A binding site that sets exposed hydrocarbon side chains among acidic, basic and amide groups poses a chemical problem: a partner must cover the nonpolar surface without stranding polar atoms away from water. Here that site is a mostly helical face of a plasmid stabilization protein from Methylococcaceae, and the binder is a nanobody. All structures and binding effects described are predicted by computer, and none has been measured in a laboratory.

Target: MTKPVRVRPLADTEIDALADYIARDNPHAALRFLEATQQTFDRIREQPGIGSRRYAHLPMLSGLRFWPVEGFEKHLVFYLERENHIDVLRVLHSARNVPMILLNEE

Starting nanobody: QVQLQESGGGLVQAGGSLRLSCAGSGRVISTSYVAWFRQAPGKEREFVSSIGRHTDRTVYRDSVKGRFTIARDNAANAVYLQMNSLKPEDTAVYYCAAFDFSEGRKYWGQGTQVTVSS

Co-folded model of the target and the binder:
């Protein structure tokens, strides 16, 4: 019934880098971040419409939603609901210049 | 069905060594962030060590630094935890976990018992 989550390679790399960054100061928090990220994907899969559409008005970002990682609310999961899957595009720390990062995607 | 399997646990005297292995089917280990945890009776599960997929960055709990080494072998689709200078306080069930975010999946092993006697 629910759509599968597909995580784009860039988002996957970003998750790894964020976990590494967190682990430098708190290895237990890095594990919690990884688990919370997976739980957040599960939440989005069950309810794709929960994400904020704050940036969806920007060019090339139509339909974009985001939702924070539970327990790590400054880490945002950016996704699109596709016909047959949930497409996780980015996972970013909110202190970064999110609009600039999203518009300069690689 | 993909599963992780820990092995290499056992009974060892203090000061001894053990090498734990975490193996999985397919490419799950080679494409994942992998971590070791342990849980002693009556205690909460605690982080031991991790290895990142893209950066080869390794992280260790302070109490095991210099004694434990984590390494990935992509050809064998496995991650190893070399445990040297073992102490009685290292006694626990050791679990591995793999977090494969490209498929949105995580995997846990069943655990392997490590017992360090004085």
């Amino acid at each position: 019934m629910t759509k599968p989550v597909r995580v784009r390679p860039l988002a996957d790399t970003e998750i790894d880098a964020l976990a590494d960054y967190i682990a430098r100061d708190n290895p237990h928090a890095a594990l919690r971040f990884l688990e919370a990220t997976q739980q957040t994907f599960d939440r989005i899969r069950e309810q794709p419409g929960i994400g904020s559409r704050r940036y969806a008005h920007l060019p090339m970002l139509s339909g974009l939603r985001f939702w924070p990682v539970e327990g790590f609310e400054k880490h945002l999961v950016f996704y699109l609901e596709r016909e047959n899957h949930i497409d996780v595009l980015r996972v970013l720390h909110s202190a970064r210049n999110v609009p600039m990062i999203l518009l300069n995607e690689e | 069905q993909v599963q992780l399997q820990e092995s290499g646990g056992g009974l060892v005297q203090a000061g001894g060594s053990l090498r734990l292995s975490c193996a999985g089917s397919g490419r799950v280990i080679s494409t994942s962030y992998v971590a070791w945890f342990r849980q002693a009776p009556g205690k909460e599960r605690e982080f031991v060590s991790s290895i990142g997929r893209h950066t080869d960055r390794t992280v260790y709990r302070d109490s095991v630094k210099g004694r434990f080494t984590i390494a990935r072998d992509n050809a064998a689709n496995a991650v190893y935890l070399q445990m040297n200078s073992l102490k009685p306080e290292d006694t626990a069930v050791y679990y591995c976990a793999a977090f494969d975010f490209s498929e949105g999946r995580k995997y846990w092993g069943q655990g392997t018992q490590v017992t360090v006697s004085s």

Residues are numbered sequentially along each chain, with no antibody numbering scheme. Every change is made in the nanobody, and each variant is compared with the parent sequence, meaning the best design so far.

What happens when R53→P in CDR2 is combined with F99→L in CDR3?

Prediction: The variant ranks far lower and is dropped. In the parent, R53 forms a salt bridge with target D12 and a backbone hydrogen bond to D16, while F99 lies against target L31, L34 and E35. The variant has no reliable modelled placement. Proline lacks both the charge and a backbone NH, and leucine offers less surface than phenylalanine, so either could be responsible.

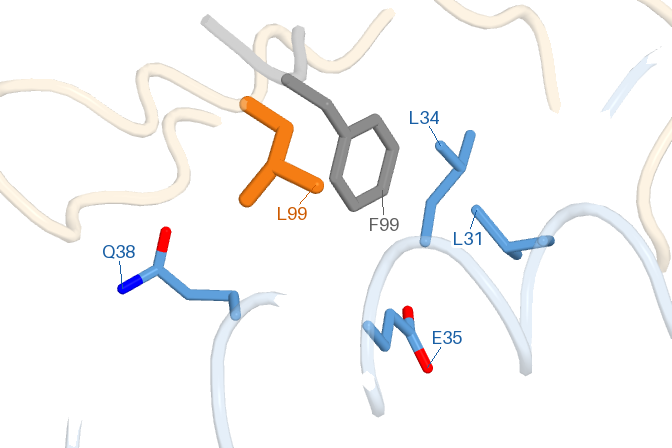
The F99→L change beside target L31, L34, E35 and Q38, with the old side chain gray, the new one orange and target residues blue. In every panel, a dashed line is a polar contact in that particular model; the text counts only contacts that most of the models share.

How does K106→R in CDR3 fare?

Prediction: It is predicted to be harmless but no help, so K106 stays. Lysine and arginine both only graze target E35 and Q38, and the positive charge is preserved.

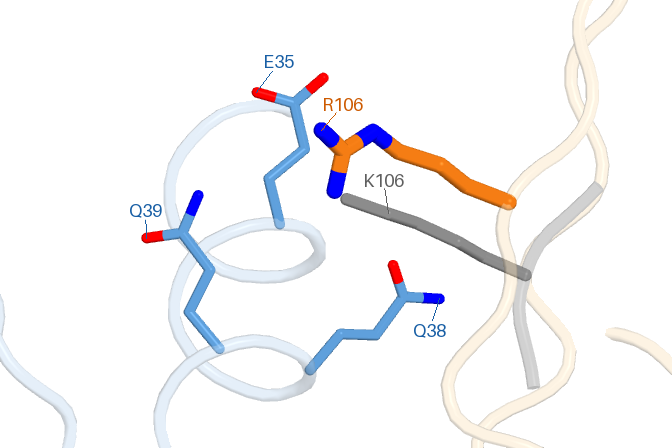
K106→R near target E35, Q38 and Q39.

What is the effect of Y33→T in CDR1?

Prediction: Binding is predicted to diminish, and the parent stands. The tyrosine rests against target A19 and L34, whereas with threonine the model cannot place the binder with confidence. Losing the ring or adding a branch beside the backbone might be the cause.

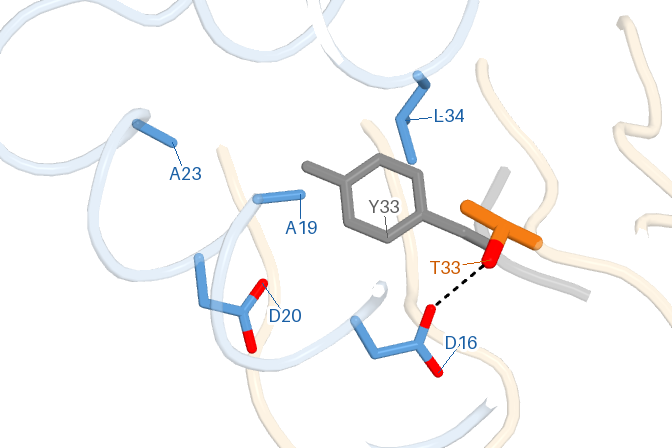
Y33→T with target D16, A19, D20, A23 and L34.

What follows from R57→W in CDR2 together with F99→W in CDR3?

Prediction: The modelled interface improves, and this variant becomes the parent sequence. Binder R57 lay against target D20 but also close to the like charge of target R24. W57 hydrogen-bonds to D20 and covers A23, A30 and L34, a plausible use of indole's polar NH and broad nonpolar face. W99 keeps target L31 and E35 and trades L34 for Q38.

The whole binder also shifts. Its Y33 gains a hydrogen bond to target D16, and its R53 exchanges a backbone hydrogen bond to D16 for a salt bridge. Framework F37 and F47 leave target L31 and P27, respectively. Neither tryptophan can be credited alone.

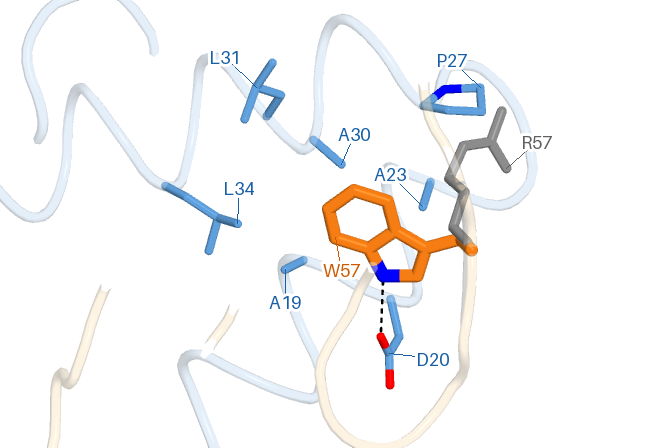
R57→W among target D20, A23, A30 and L34, with the old binder laid onto the new pose.

How does Y33→W in CDR1 compare with this parent?

Prediction: The variant is less likely to bind, by the model, and is set aside. Tryptophan keeps the contact with target L34 and adds A19, but gives up tyrosine's hydrogen bond to D16. The extra bulk apparently brings no net benefit.

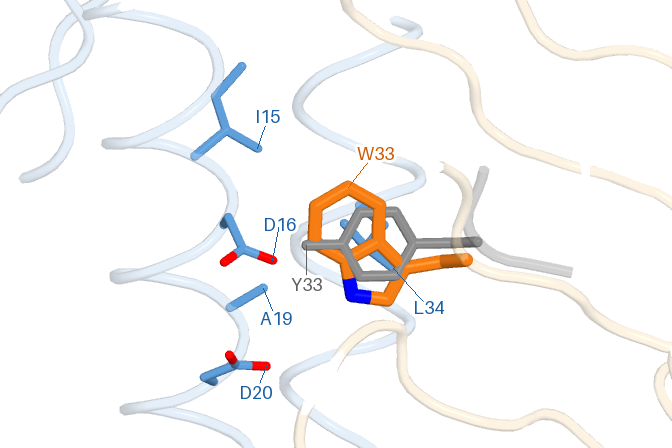
Y33→W beside target D16, A19 and L34.

What does T58→R do in CDR2?

Prediction: The ranking is essentially unchanged, and T58 remains. Either side chain only brushes target P27, so the new charge seems to have no partner.

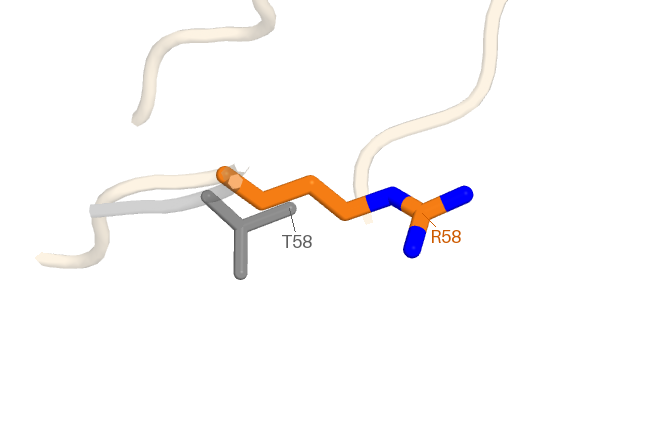
T58→R, with no target residue close enough to be drawn.

What comes of Y33→N in CDR1?

Prediction: The change is predicted to boost binding and is carried forward. Asparagine still touches target L34 but loses the hydrogen bond to D16. Elsewhere, binder T55 settles against target D20, W99 reaches L34, and S102 gains a backbone hydrogen bond to D12. Binder R53 loses its salt bridge to D16 and its hydrogen bond to the D12 backbone. A compact polar residue may leave the neighbouring tryptophans more room, although that is an inference.

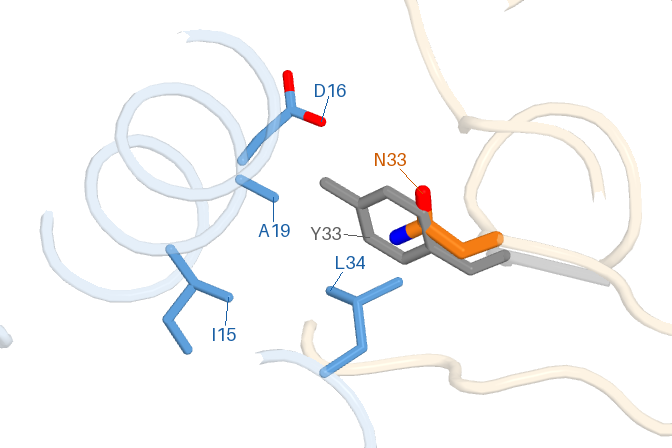
Y33→N with target I15, D16, A19 and L34.

How does N33→V perform at the same position?

Prediction: The modelled interface deteriorates sharply, so N33 stays. Valine touches target L34 just as asparagine does. Binder R53 recovers its bonds to target D12 and D16, while S102 loses its bond to D12 and K106 leaves Q38. These exchanges do not readily explain so large a drop. Small size is evidently not enough, and since threonine also fared poorly, in the earlier pose, branching at the β-carbon may be unwelcome.

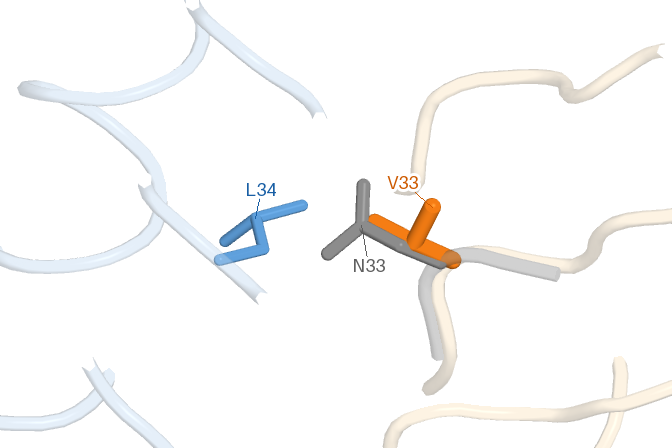
N33→V next to target L34.

What is the result of E103→L in CDR3?

Prediction: It is predicted to be harmful and is not kept. Glutamate makes only glancing contact with V5, on a target strand, and leucine does no more, so the added hydrocarbon finds little to cover. The binder also loses the links from S102 to target D12 and from K106 to target Q38.

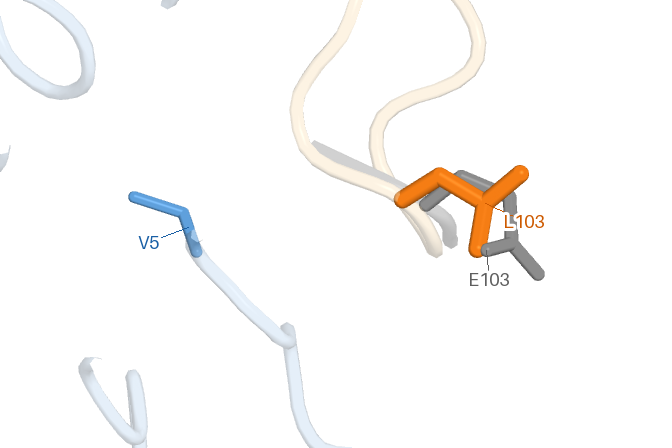
E103→L near target V5.

And what of E103→D?

Prediction: This variant ranks lower, leaving E103 in place. Aspartate keeps the charge and the marginal contact with target V5, while the backbone hydrogen bond of binder S102 moves from target D12 to V7. Charge alone does not seem to be what this position needs.

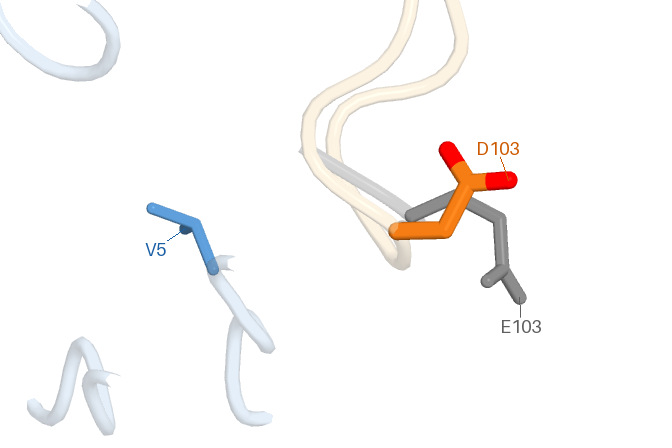
E103→D near target V5.

How does V59→Y in CDR2 affect the design?

Prediction: The model finds no clear difference, and V59 is retained. Both side chains lie against target P27, H28 and L31, so the larger ring recruits no new partner.

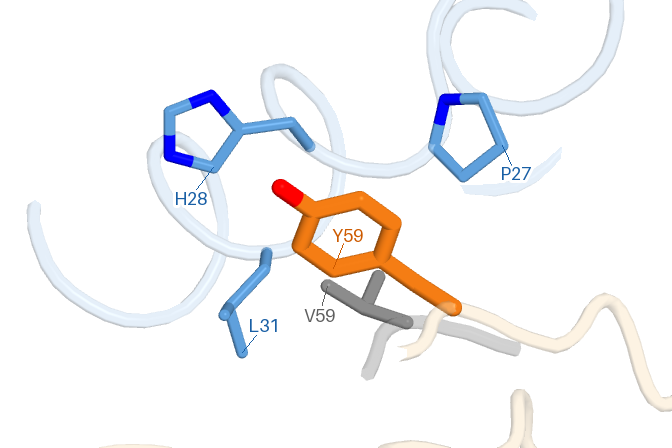
V59→Y against target P27, H28 and L31.

What does E103→M do in CDR3?

Prediction: It is predicted to be neutral, and the parent is unchanged. Methionine, too, only skims target V5, and binder H54 and S102 lose contacts with target D16 and D12, respectively. Glutamate and methionine are both unbranched through the γ-carbon, where leucine and aspartate fork. Shape may therefore matter more than charge, though the contacts do not establish this.

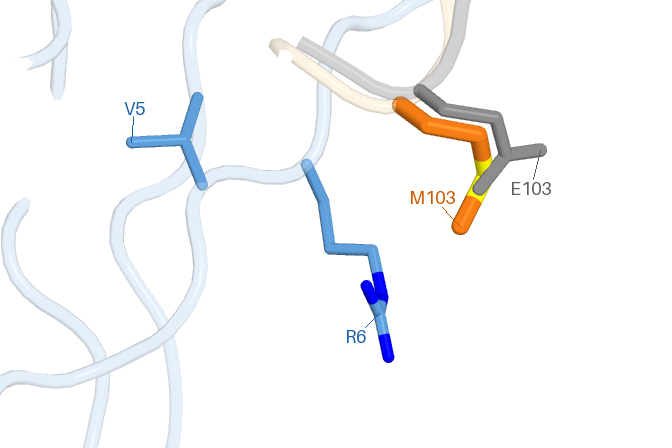
E103→M near target V5 and R6.

What happens with F101→M in CDR3?

Prediction: Binding is predicted to diminish greatly, and F101 stays. Its ring nestles among target I15, L34, T37, Q38 and F41. Methionine keeps I15, T37 and Q38 but loses L34 and F41. A slim, flexible chain probably cannot fill this largely nonpolar hollow as a flat ring does.

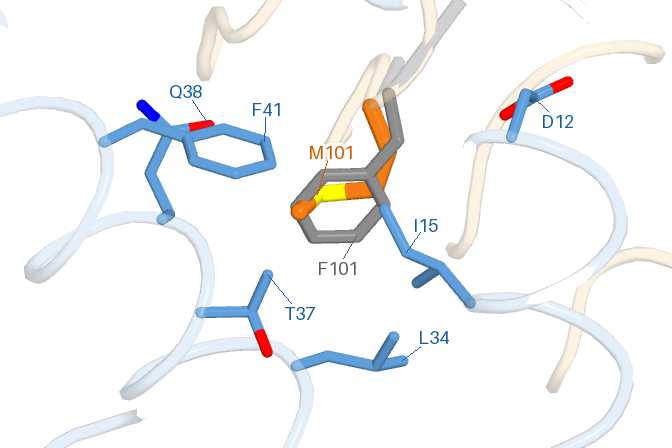
F101→M among target I15, L34, T37, Q38 and F41.

How does S102→V in CDR3 fare?

Prediction: By the model, the variant is less likely to bind, so it is discarded. Serine's backbone hydrogen bond to target D12 gives way to one with the V7 backbone, and the valine side chain presses against D12. Hydrocarbon beside a carboxylate may be a poor match. Binder R53 regains its salt bridge to target D16, but K106 loses Q38.

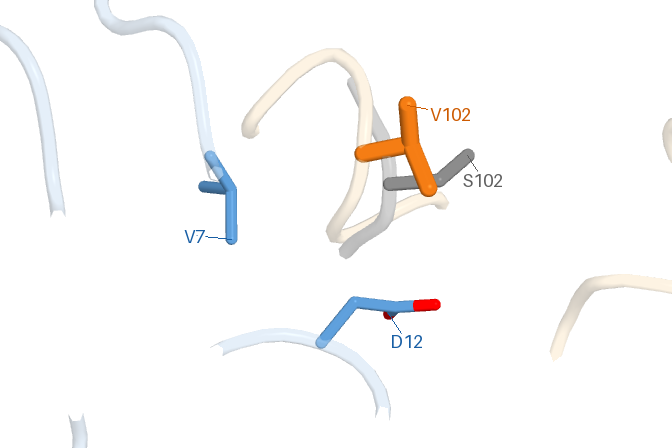
S102→V with target V7 and D12.

What is the effect of R105→H in CDR3?

Prediction: The modelled interface deteriorates, and R105 is kept. Arginine has only faint contact with target P4 and Q38. Histidine gains a backbone hydrogen bond to Q38, while binder S102 loses its bond to target D12. That trade does not clearly account for the decline.

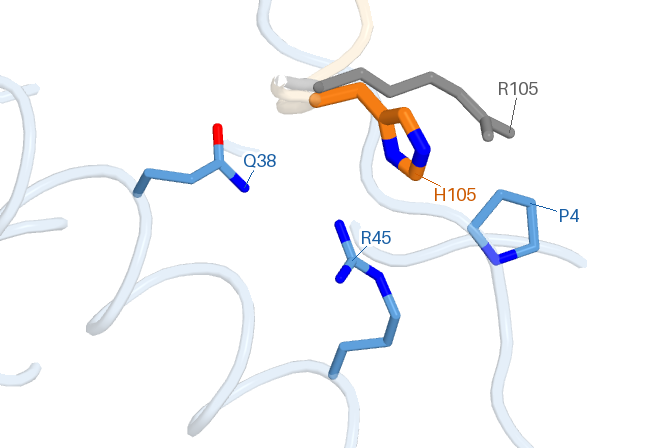
R105→H near target P4, Q38 and R45.

What if N33→Y in CDR1 and W99→F in CDR3 are made together?

Prediction: The pair is predicted to be very harmful and is not adopted. Binder Y33 keeps target L34 and restores the hydrogen bond to D16. However, where W99 spans target L31, L34, E35 and Q38, phenylalanine reaches only E35. Tyrosine has already ranked below asparagine with W99 present, so it probably shares the blame with the lost coverage of the leucines.

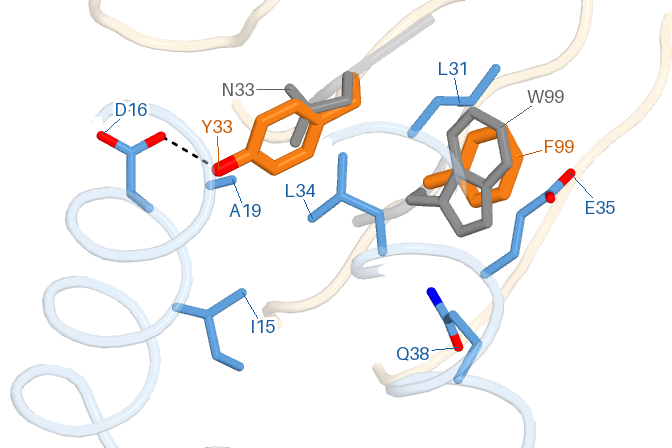
W99→F and N33→Y with target D16, L31, L34, E35 and Q38.

What follows from G104→T in CDR3?

Prediction: The variant ranks much lower, so glycine remains. The G104 backbone hydrogen-bonds to target Q38 and R45, whereas threonine loses those bonds and leans on target V5. Binder W99, S102 and K106 also lose contacts with target L34, D12 and Q38, respectively. Glycine probably permits a close approach or a loop shape that a branched side chain obstructs.

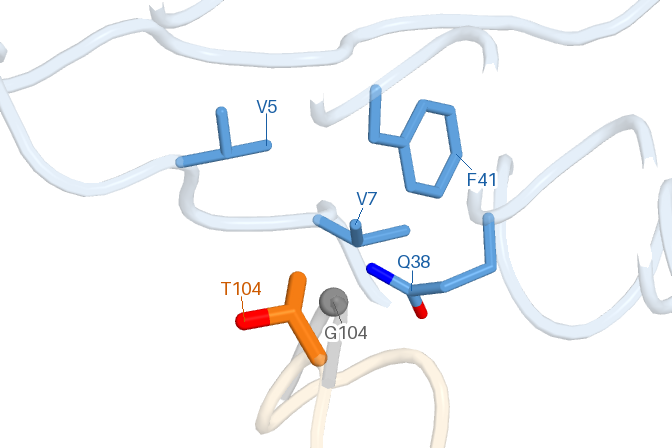
G104→T among target V5, V7, Q38 and F41.

How does T31→R in CDR1 compare with the parent?

Prediction: The change is predicted to be helpful and is kept. Neither threonine nor arginine holds a lasting contact with the target. Binder R53 regains its salt bridge to target D16 and its hydrogen bond to the D12 backbone, while S102 loses its bond to D12. The same exchanges accompany the poorly ranked N33→V, so they cannot explain the gain by themselves. Long-range attraction to the target's aspartates is possible but unproven.

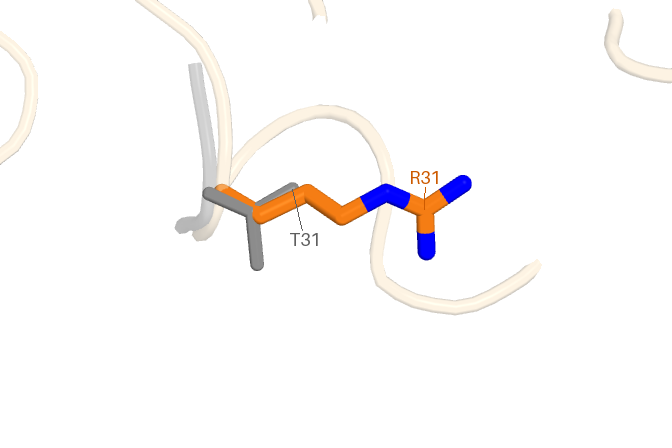
T31→R, with no target residue near enough to be drawn.

This variant is the best overall, carrying T31→R, Y33→N, R57→W and F99→W. It ranks far higher than the starting nanobody, although its modelled interface is only moderately confident.

Final nanobody: QVQLQESGGGLVQAGGSLRLSCAGSGRVISRSNVAWFRQAPGKEREFVSSIGRHTDWTVYRDSVKGRFTIARDNAANAVYLQMNSLKPEDTAVYYCAAWDFSEGRKYWGQGTQVTVSS

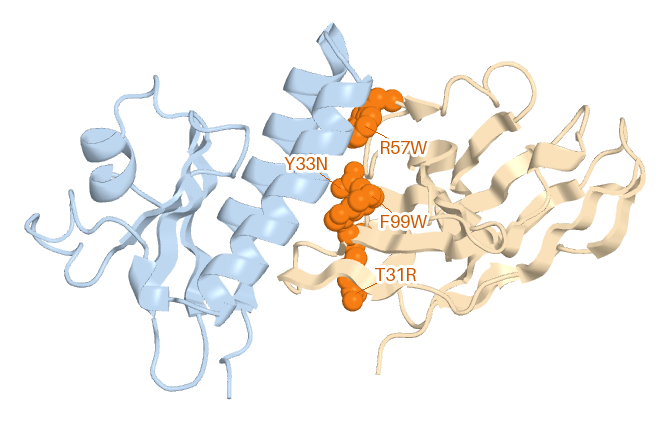
The final complex, with the target pale blue, the binder pale orange and side chains that differ from the start as orange spheres.

For this target, the predictions favor broad aromatic side chains over the nonpolar helical surface. Binder F101 fills the hollow by target I15, L34 and F41. W57 and W99, introduced together, cover target L31 and L34 while hydrogen-bonding to D20 and E35, respectively. Beside target P27 and H28, valine at binder position 59 is sufficient.

Around that core, the modelled interface pairs acids with cations and hydrogen-bond donors. Binder R53 meets target D12 and D16, H54 meets D16, T55 meets D20, and K106 meets E35. The predictions also favor a small polar asparagine at binder position 33, glycine at 104 for backbone bonds to target Q38 and R45, serine at 102, and arginine at 31 and 105, though the contacts leave those arginines unexplained.

In the binder, they weigh against bulky or β-branched residues at 33, methionine in place of the ring at 101, valine at 102, leucine or aspartate at 103, and threonine at 104.